Engineer: The target is a glycosyltransferase 2-like domain-containing protein from Pseudomonadota.

Target sequence: MITVLTATYNRAYTLARLYESLERQTNKQFEWVVVDDGSTDNSKALLDGFQQTATFPMRVVEQRNSGKHVAINTGVALAGREWIFLVDSDDALPPDAIEMFLSDVKDSTRENSVGYCYRKADLAGNMVGNVITAPRLAEPVSPTEAAALYQGDLAYIFRREAMLKHPFPTFEGEKFVPELLIWNRLSDEGSIQYFDHKIIYLCEYLEDGYSANFAQNLRRNPRGFGVYYKHQIGREKSLTRKVKCLVRYVQCRVFGVLKGRKS

Starting minibinder: MSKKLKKELKKREKKLYKLVEKLEFYLEKIDEGDNSEVAIKAFKTALKLIKELDKYEELAEKAKDDDDDDDDDEDDF

The two are predicted to dock like this:
């Protein structure tokens, strides 16, 4: 029913932890698809070894280093199961992750489901983002609304059929497209169920100063960020947030022009 | 490309970077708390940046047509 999809690039030192967390799942009714985005470290040898010892179906495919978004497109096309669970190569799953999802899908009465959204925790068990402590009148209706509510990374599981309709766009010379662009498009295909308190995903704590890494990433990938910010204007509800998206879009235009001149 | 065109392009490029930094400053202030006054300033600066980018692109096209194989003998001034 579910494909765990991992894009990896030069993460040999964390792949064993992810693999071990998959071996410790209380429910093994999944496959693991790994897209190696052109690693130059020991990743290939490790993945070959995992394929020989895995107690679940496992596939590995290699591609030219093109970015996580391209690797996700590759993996979704190759996936054999109905649901896609994206798990980064430096992260892990708690032992009940697959069991939790399969139970929640079985208990669902929704007719037009496109996805499920869970919480992440760091390796110490602390929830990423806002902890929801008060009753809400309504759950989020979109990934943009969810991002505003939870204020932290979320764990999405999406219907493969919907993801095939909305592949990440690709731009020559760039290696990044913001995921929220696609998550929002997927939410146009059907409903997403949100779980305020269920942790399905463990991440190594990466409190990145998102101003510094973000600015560099935007400068390197102005077309990917550009298409995201252009579409995000229509997704944001707040006038201030819409203006922020417009400003970022203009920055992307400038960096796109200047980058093209220097190539 | 004439040295005059290269110098003008560099001058306009510097202006573009200054406006981008000004926008980044306003974005940081917006992130610290919603402020409609700062958002208006950011919007107006973005409009100015669009106009300056258009001017830069026109000049860059003229310089590109003028000489694609200029040995990168940048301005000495």
């Amino acid at each position: 029913m579910i494909t765990v999809l991992t894009a990896t690039y030069n993460r040999a030192y964390t792949l064993a932890r992810l693999y071990e967390s998959l071996e410790r799942q209380t429910n093994k009714q999944f496959e693991w698809v790994v897209v190696d985005d052109g690693s130059t470290d020991n990743s290939k040898a490790l993945l070959d070894g995992f394929q020989q010892t895995a107690t679940f179906p496992m596939r590995v495919v290699e591609q030219r280093n093109s970015g996580k978004h391209v690797a996700i497109n590759t993996g979704v096309a190759l996936a054999g199961r109905e649901w896609i669970f994206l798990v980064d190569s430096d992260d892990a799953l708690p032992p009940d992750a697959i069991e939790m999802f399969l139970s929640d899908v079985k208990d669902s009465t929704r007719e037009n489901s496109v996805g499920y959204c869970y919480r992440k925790a760091d390796l110490a068990g602390n929830m990423v983002g806002n902890v929801i402590t008060a009753p809400r009148l309504a759950e989020p209706v979109s990934p943009t609304e969810a991002a505003a509510l939870y204020q932290g990374d979320l764990a999405y599981i999406f219907r493969r059929e919907a993801m095939l309709k909305h592949p990440f766009p690709t731009f020559e010379g760039e290696k990044f497209v913001p995921e929220l662009l696609i998550w929002n498009r997927l939410s146009d295909e059907g409903s997403i169920q949100y779980f305020d308190h269920k942790i399905i995903y463990l991440c190594e704590y990466l409190e990145d100063g998102y101003s510094a890494n973000f600015a560099q990433n935007l400068r390197r990938n102005p077309r990917g960020f550009g298409v995201y910010y252009k579409h995000q204007i229509g997704r944001e509800k707040s006038l201030t947030r819409k203006v922020k998206c417009l400003v970022r879009y203009v920055q992307c235009r400038v960096f796109g022009v200047l980058k093209g001149r220097k190539s | 490309m004439s040295k005059k065109l290269k110098k003008e392009l560099k001058k306009r490029e510097k202006k573009l970077y200054k406006l981008v930094e000004k926008l980044e400053f306003y974005l940081e202030k917006i992130d610290e708390g919603d402020n409609s006054e700062v958002a208006i300033k950011a919007f107006k600066t973005a409009l100015k940046l669009i106009k300056e980018l258009d001017k830069y692109e026109e000049l860059a096209e003229k310089a590109k047509d003028d000489d694609d194989d200029d040995d990168d003998d940048e301005d000495d001034f």

Analyst: All structures and outcomes here are computed, with none measured by experiment.

Engineer: What do A39I and A60L do in the binder's second helix?

Analyst: Predicted affinity increases. A39 only grazes target V243, whereas the larger isoleucine rests against T240 and V243. A60 has no steady contact, but leucine reaches target R261. Added nonpolar contact plausibly helps, though neither substitution can be credited alone. Both carry forward in the running best.

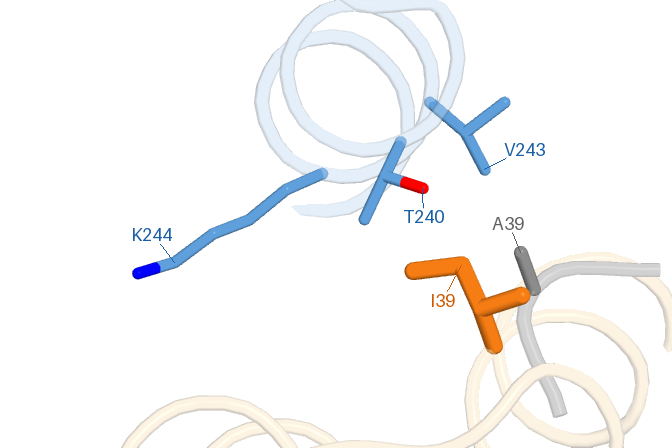
A39I near T240, V243 and K244, with the old side chain gray, the new one orange and target residues blue. Dashes in these pictures mark polar contacts in a single prediction; some don't hold up in repeat predictions, and the text doesn't count them.

Engineer: What about E13W and D31Y, in the binder's first helix?

Analyst: The design scores far below the running best, with no reliable binding arrangement predicted. E13 forms a salt bridge with target R261 and touches L258, while D31 pairs with target K244 and R248. Neutral aromatics cannot keep those charge pairs, and their bulk may also interfere.

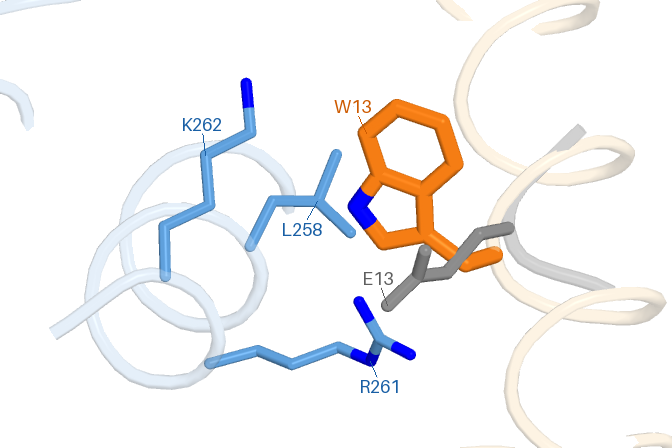
E13W with target L258, R261 and K262.

Engineer: And L16F in the first helix with F43M in the second?

Analyst: Predicted affinity decreases sharply. F16 leans on target V254 and L258, which leucine only brushes. However, M43 keeps just V243, losing the ring's contact with target L246. That loss may matter, or F16 may be too bulky; the pair leaves this open.

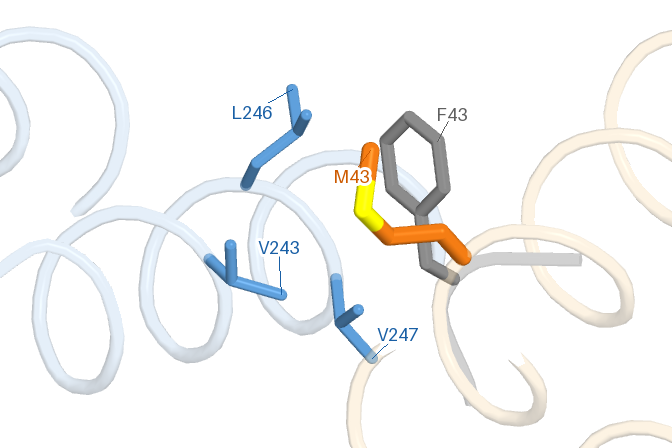
F43M with target V243, L246 and V247.

Engineer: How do F43Y and L53G fare in the second helix?

Analyst: They score far below the running best, and the placement becomes uncertain. Tyrosine adds a hydroxyl to a ring that sits against nonpolar target V243 and L246. Glycine removes the side chain lying across target R253, V254 and V257, and tends to weaken helices. Either could be responsible.

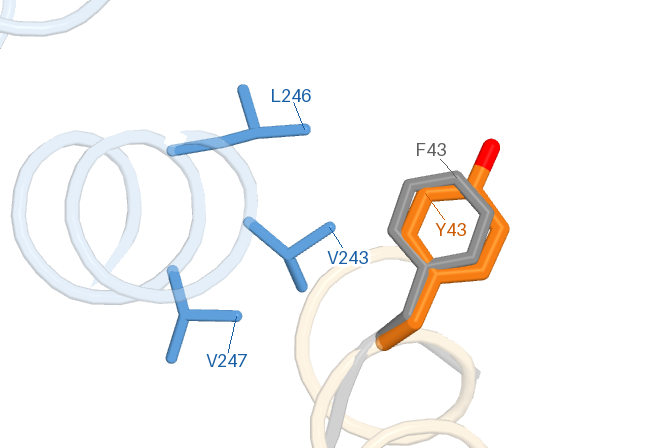
F43Y beside target V243, L246 and V247.

Engineer: Suppose that helix takes I50K and L53M.

Analyst: Predicted affinity decreases greatly, with no dependable model of the complex. Lysine puts a positive charge where I50 meets target V250, on a helix already rich in arginine. Methionine stays nonpolar but may fit L53's place against target V254 and V257 less well.

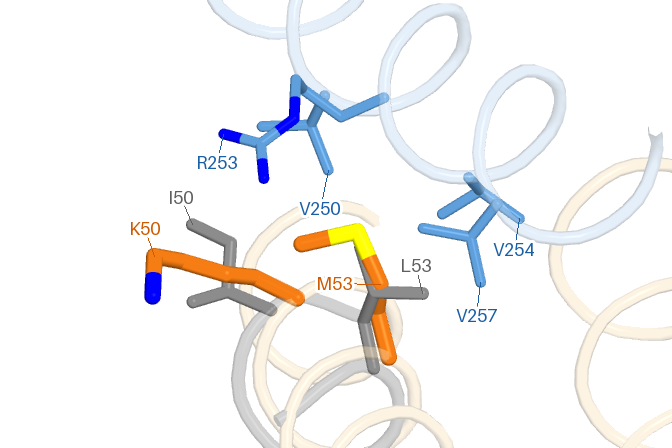
L53M and I50K with target V250, R253, V254 and V257.

Engineer: What happens with E13M and I50Q, one in each helix?

Analyst: This design scores far below the running best and cannot be placed with confidence. Methionine gives up E13's salt bridge to target R261, while glutamine brings a polar amide to the contact with target V250. Both changes plausibly mismatch their partners.

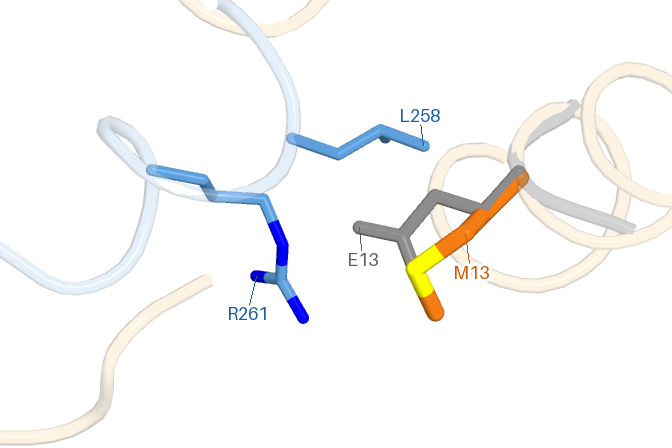
E13M, laid onto the earlier design's pose, with target L258 and R261.

Engineer: What about the first-helix neighbors L23F and E24S?

Analyst: There is a large decrease in predicted affinity, and no trustworthy pose. L23 lies against target V247 and Q251, where a ring may be crowded. E24 pairs with target R219 and hydrogen-bonds to Q251; serine lacks both its charge and its reach.

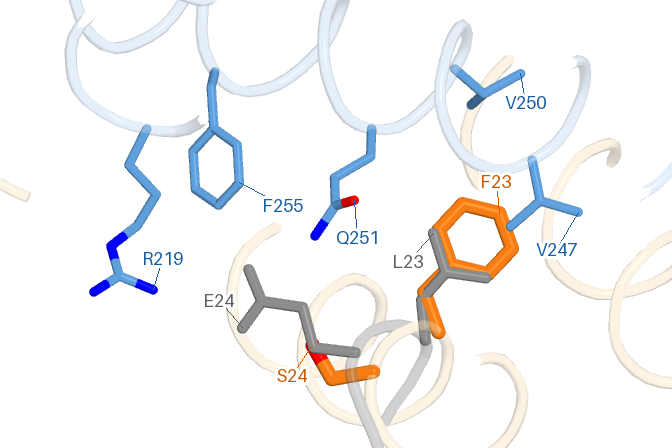
L23F and E24S with target R219, V247, V250, Q251 and F255.

Engineer: And A42I alone, in the second helix?

Analyst: It scores below the running best. Alanine already touches target V247, and isoleucine adds V243. Elsewhere contacts shuffle: binder L23 loses target Q251 and D31 loses R248, while E24 switches from R219 to R248. The larger side chain may nudge the helices out of their preferred fit, so extra contact need not help.

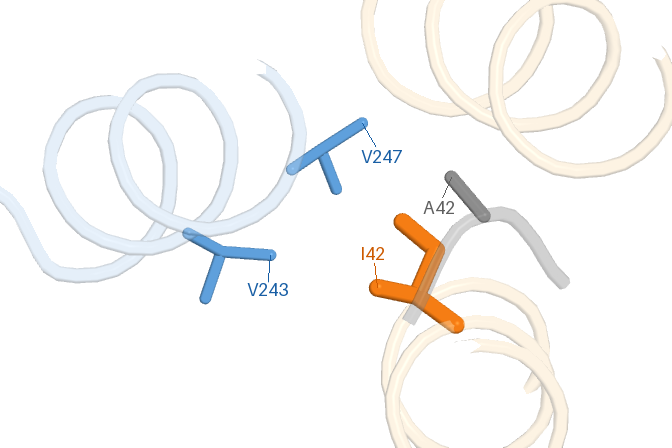
A42I with target V243 and V247.

Engineer: How does E24L do with Y56D in the second helix?

Analyst: Predicted affinity decreases steeply, leaving the binding mode unresolved. Leucine cannot make E24's polar links to target R219 and Q251. Y56 covers target V257 and L258 and hydrogen-bonds to R261. Aspartate might attract that arginine, but cannot replace the ring's nonpolar surface.

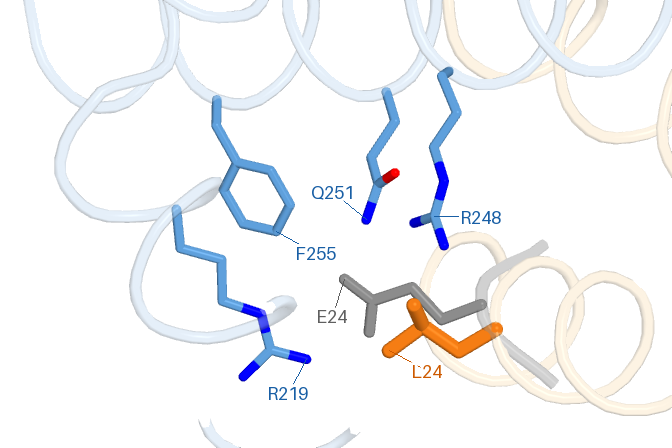
E24L, laid onto the earlier design's pose, with target R219, R248, Q251 and F255.

Engineer: What if first-helix L27E accompanies Y56Q?

Analyst: The pair scores far below the running best, without a credible pose. L27 nestles against target V247 and R248. Glutamate looks suited to the arginine, but would bring charge against the valine. Glutamine can hydrogen-bond, yet lacks Y56's broad face for target V257 and L258.

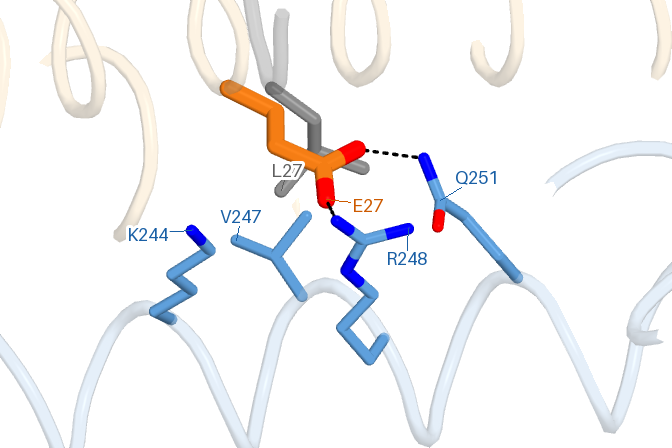
L27E among target K244, V247, R248 and Q251.

Engineer: And D34L, in the loop between the helices, with Y56H?

Analyst: Predicted affinity decreases heavily, and no arrangement is convincing. D34 only skims target T240, though it could help shape the loop. Histidine is smaller and more polar than tyrosine, so may cover target V257 and L258 poorly. Each replacement of Y56 accompanies a large drop, but always with a second substitution.

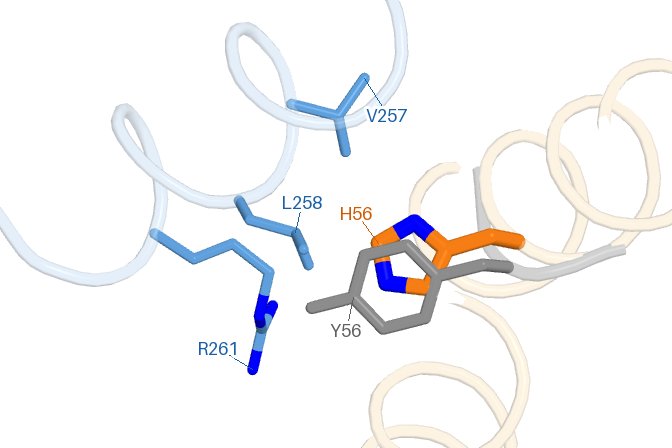
Y56H with target V257, L258 and R261.

Engineer: What do D34N and I39V do around that loop?

Analyst: Predicted affinity is essentially unchanged, so the running best stays. N34 skims target T240 just as aspartate does, suggesting the charge is dispensable. The shorter V39 loses T240 but keeps target V243, which may be the more useful contact.

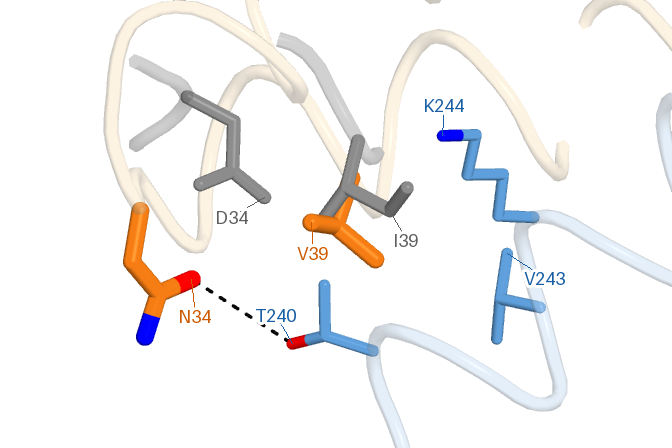
I39V and D34N with target T240, V243 and K244.

Engineer: How about L23G with L49Y in the second helix?

Analyst: The design scores about level with the running best and is not carried forward. Glycine gives up most of L23's contact with target V247 and Q251. Y49 keeps target V250, loses V254, and both touches and hydrogen-bonds to Q251. Tyrosine may compensate for the missing leucine, or that leucine may contribute little.

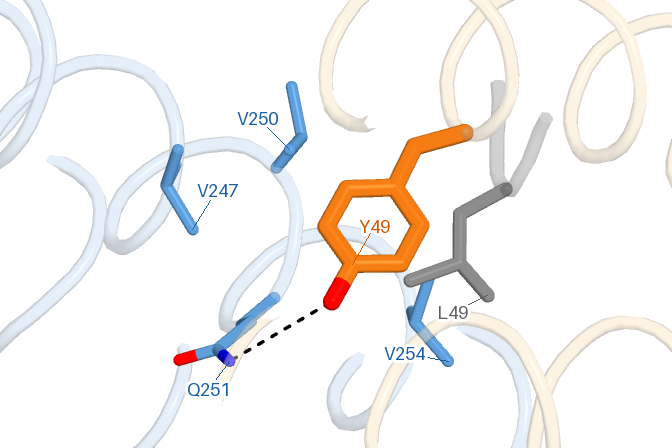
L49Y with target V247, V250, Q251 and V254.

Engineer: What comes of E24Q and D31Y?

Analyst: They score far below the running best, with the binder's position uncertain. Glutamine could still hydrogen-bond to target Q251, but cannot form the salt bridge to R219. Tyrosine removes the charge facing target K244 and R248. Both designs containing D31Y fare badly, though both also remove another acid.

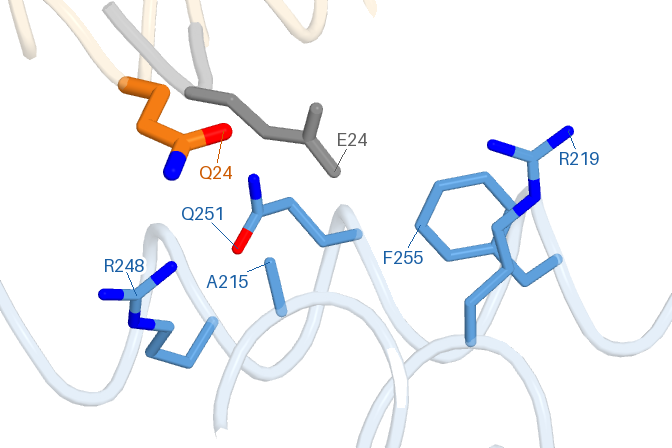
E24Q with target A215, R219, R248, Q251 and F255.

Engineer: And E24D by itself?

Analyst: Predicted affinity increases, making this the running best. Aspartate keeps the hydrogen bond to target Q251 and pairs with R248 instead of R219. Binder V20 gains side-chain contact and a backbone hydrogen bond with Q251, and L27 reaches target K244, though some contacts disappear, including D31's with R248. E24 makes the same arginine switch in designs that do not improve, so the gain may come from a closer fit around the shorter acid.

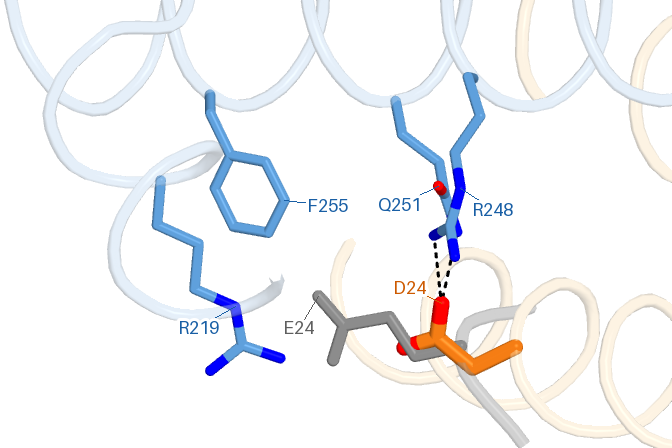
E24D with target R219, R248, Q251 and F255.

Engineer: On that background, what do Y17E and L23G do in the first helix?

Analyst: The design scores above the running best, and both substitutions carry forward. E17 trades tyrosine's contact with target F255 and L258 for a salt bridge to R219, the arginine that position 24 has left. G23 hardly reaches target V247 and Q251, while binder A46 now meets L246 and V247, and L49 loses V254. The new charge pair and closer seating could each contribute; neither substitution is isolated.

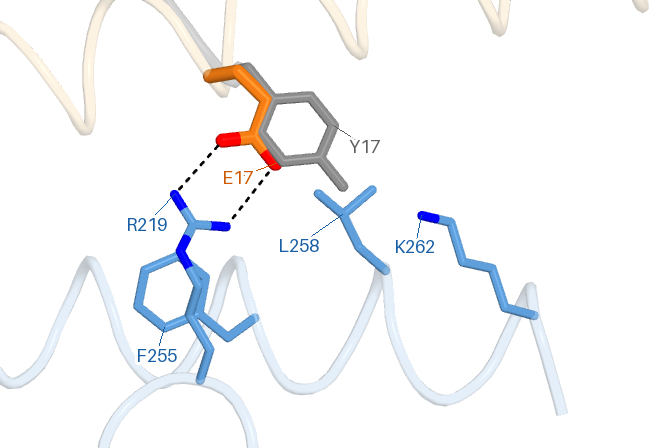
Y17E with target R219, F255, L258 and K262.

Engineer: What about E28M and D31Q, toward the end of that helix?

Analyst: Predicted affinity holds roughly steady, and the running best stays. Position 28 has no lasting target contact with either residue. Q31 loses the salt bridge to target K244 and merely brushes Y210. That bridge therefore seems dispensable here, so the D31Y results may reflect bulk, the accompanying substitutions or the earlier background.

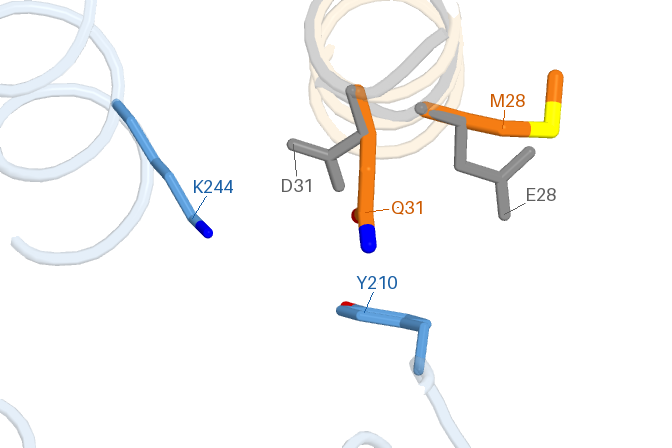
D31Q and E28M with target Y210 and K244.

Engineer: And first-helix I30V with I50M?

Analyst: They score about the same as the running best and are not kept. V30 still touches target K244, and M50 still touches V250. Together with the lysine and glutamine designs, this suggests that position 50 needs nonpolar character more than an exact shape.

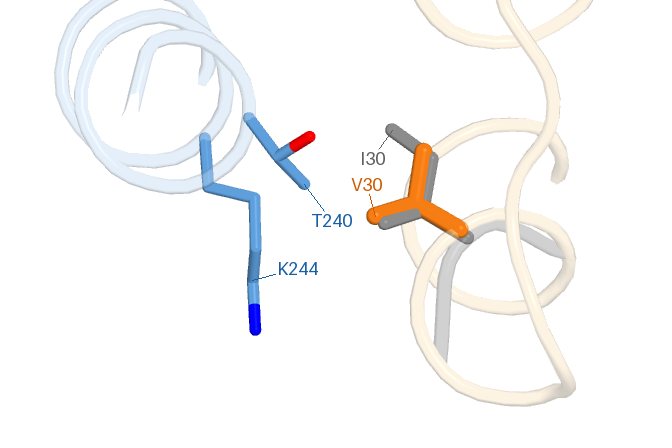
I30V with target T240 and K244.

Engineer: Which design is best overall?

Analyst: The one carrying Y17E, L23G, E24D, A39I and A60L. It scores far above the start, with a confidently predicted interface.

Final sequence: MSKKLKKELKKREKKLEKLVEKGDFYLEKIDEGDNSEVIIKAFKTALKLIKELDKYEELLEKAKDDDDDDDDDEDDF

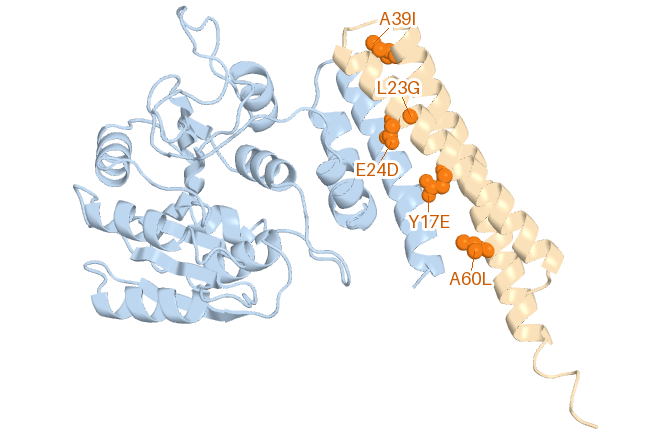
The whole final complex, with the target pale blue, the binder pale orange and side chains that differ from the start as orange spheres.

Engineer: What does this target want from a binder?

Analyst: The predictions favor two helices covering the nonpolar face of the target's helix from T240 to R261. Binder L27 meets target V247, I39 meets V243, and F43 meets L246. L49 and I50 cover V250, L53 and Y56 cover V254, V257 and L258 between them, and L60 lies along R261. Valine at 39 and methionine at 50 appear acceptable.

Around that core, they favor acids facing the target's arginines: binder E13 with R261, E17 with R219, E57 with R253, and the short D24 with R248, also hydrogen-bonding to Q251. The charge at 31 looks less important. Small residues suit positions 23 and 42.

They argue against enlarging A42, neutralizing 13 or 24, putting polar residues at 27 or 50, placing tyrosine at 31, and replacing F43, L53 or Y56. Apart from A42, those cautions rest on paired substitutions, so each position's share remains uncertain.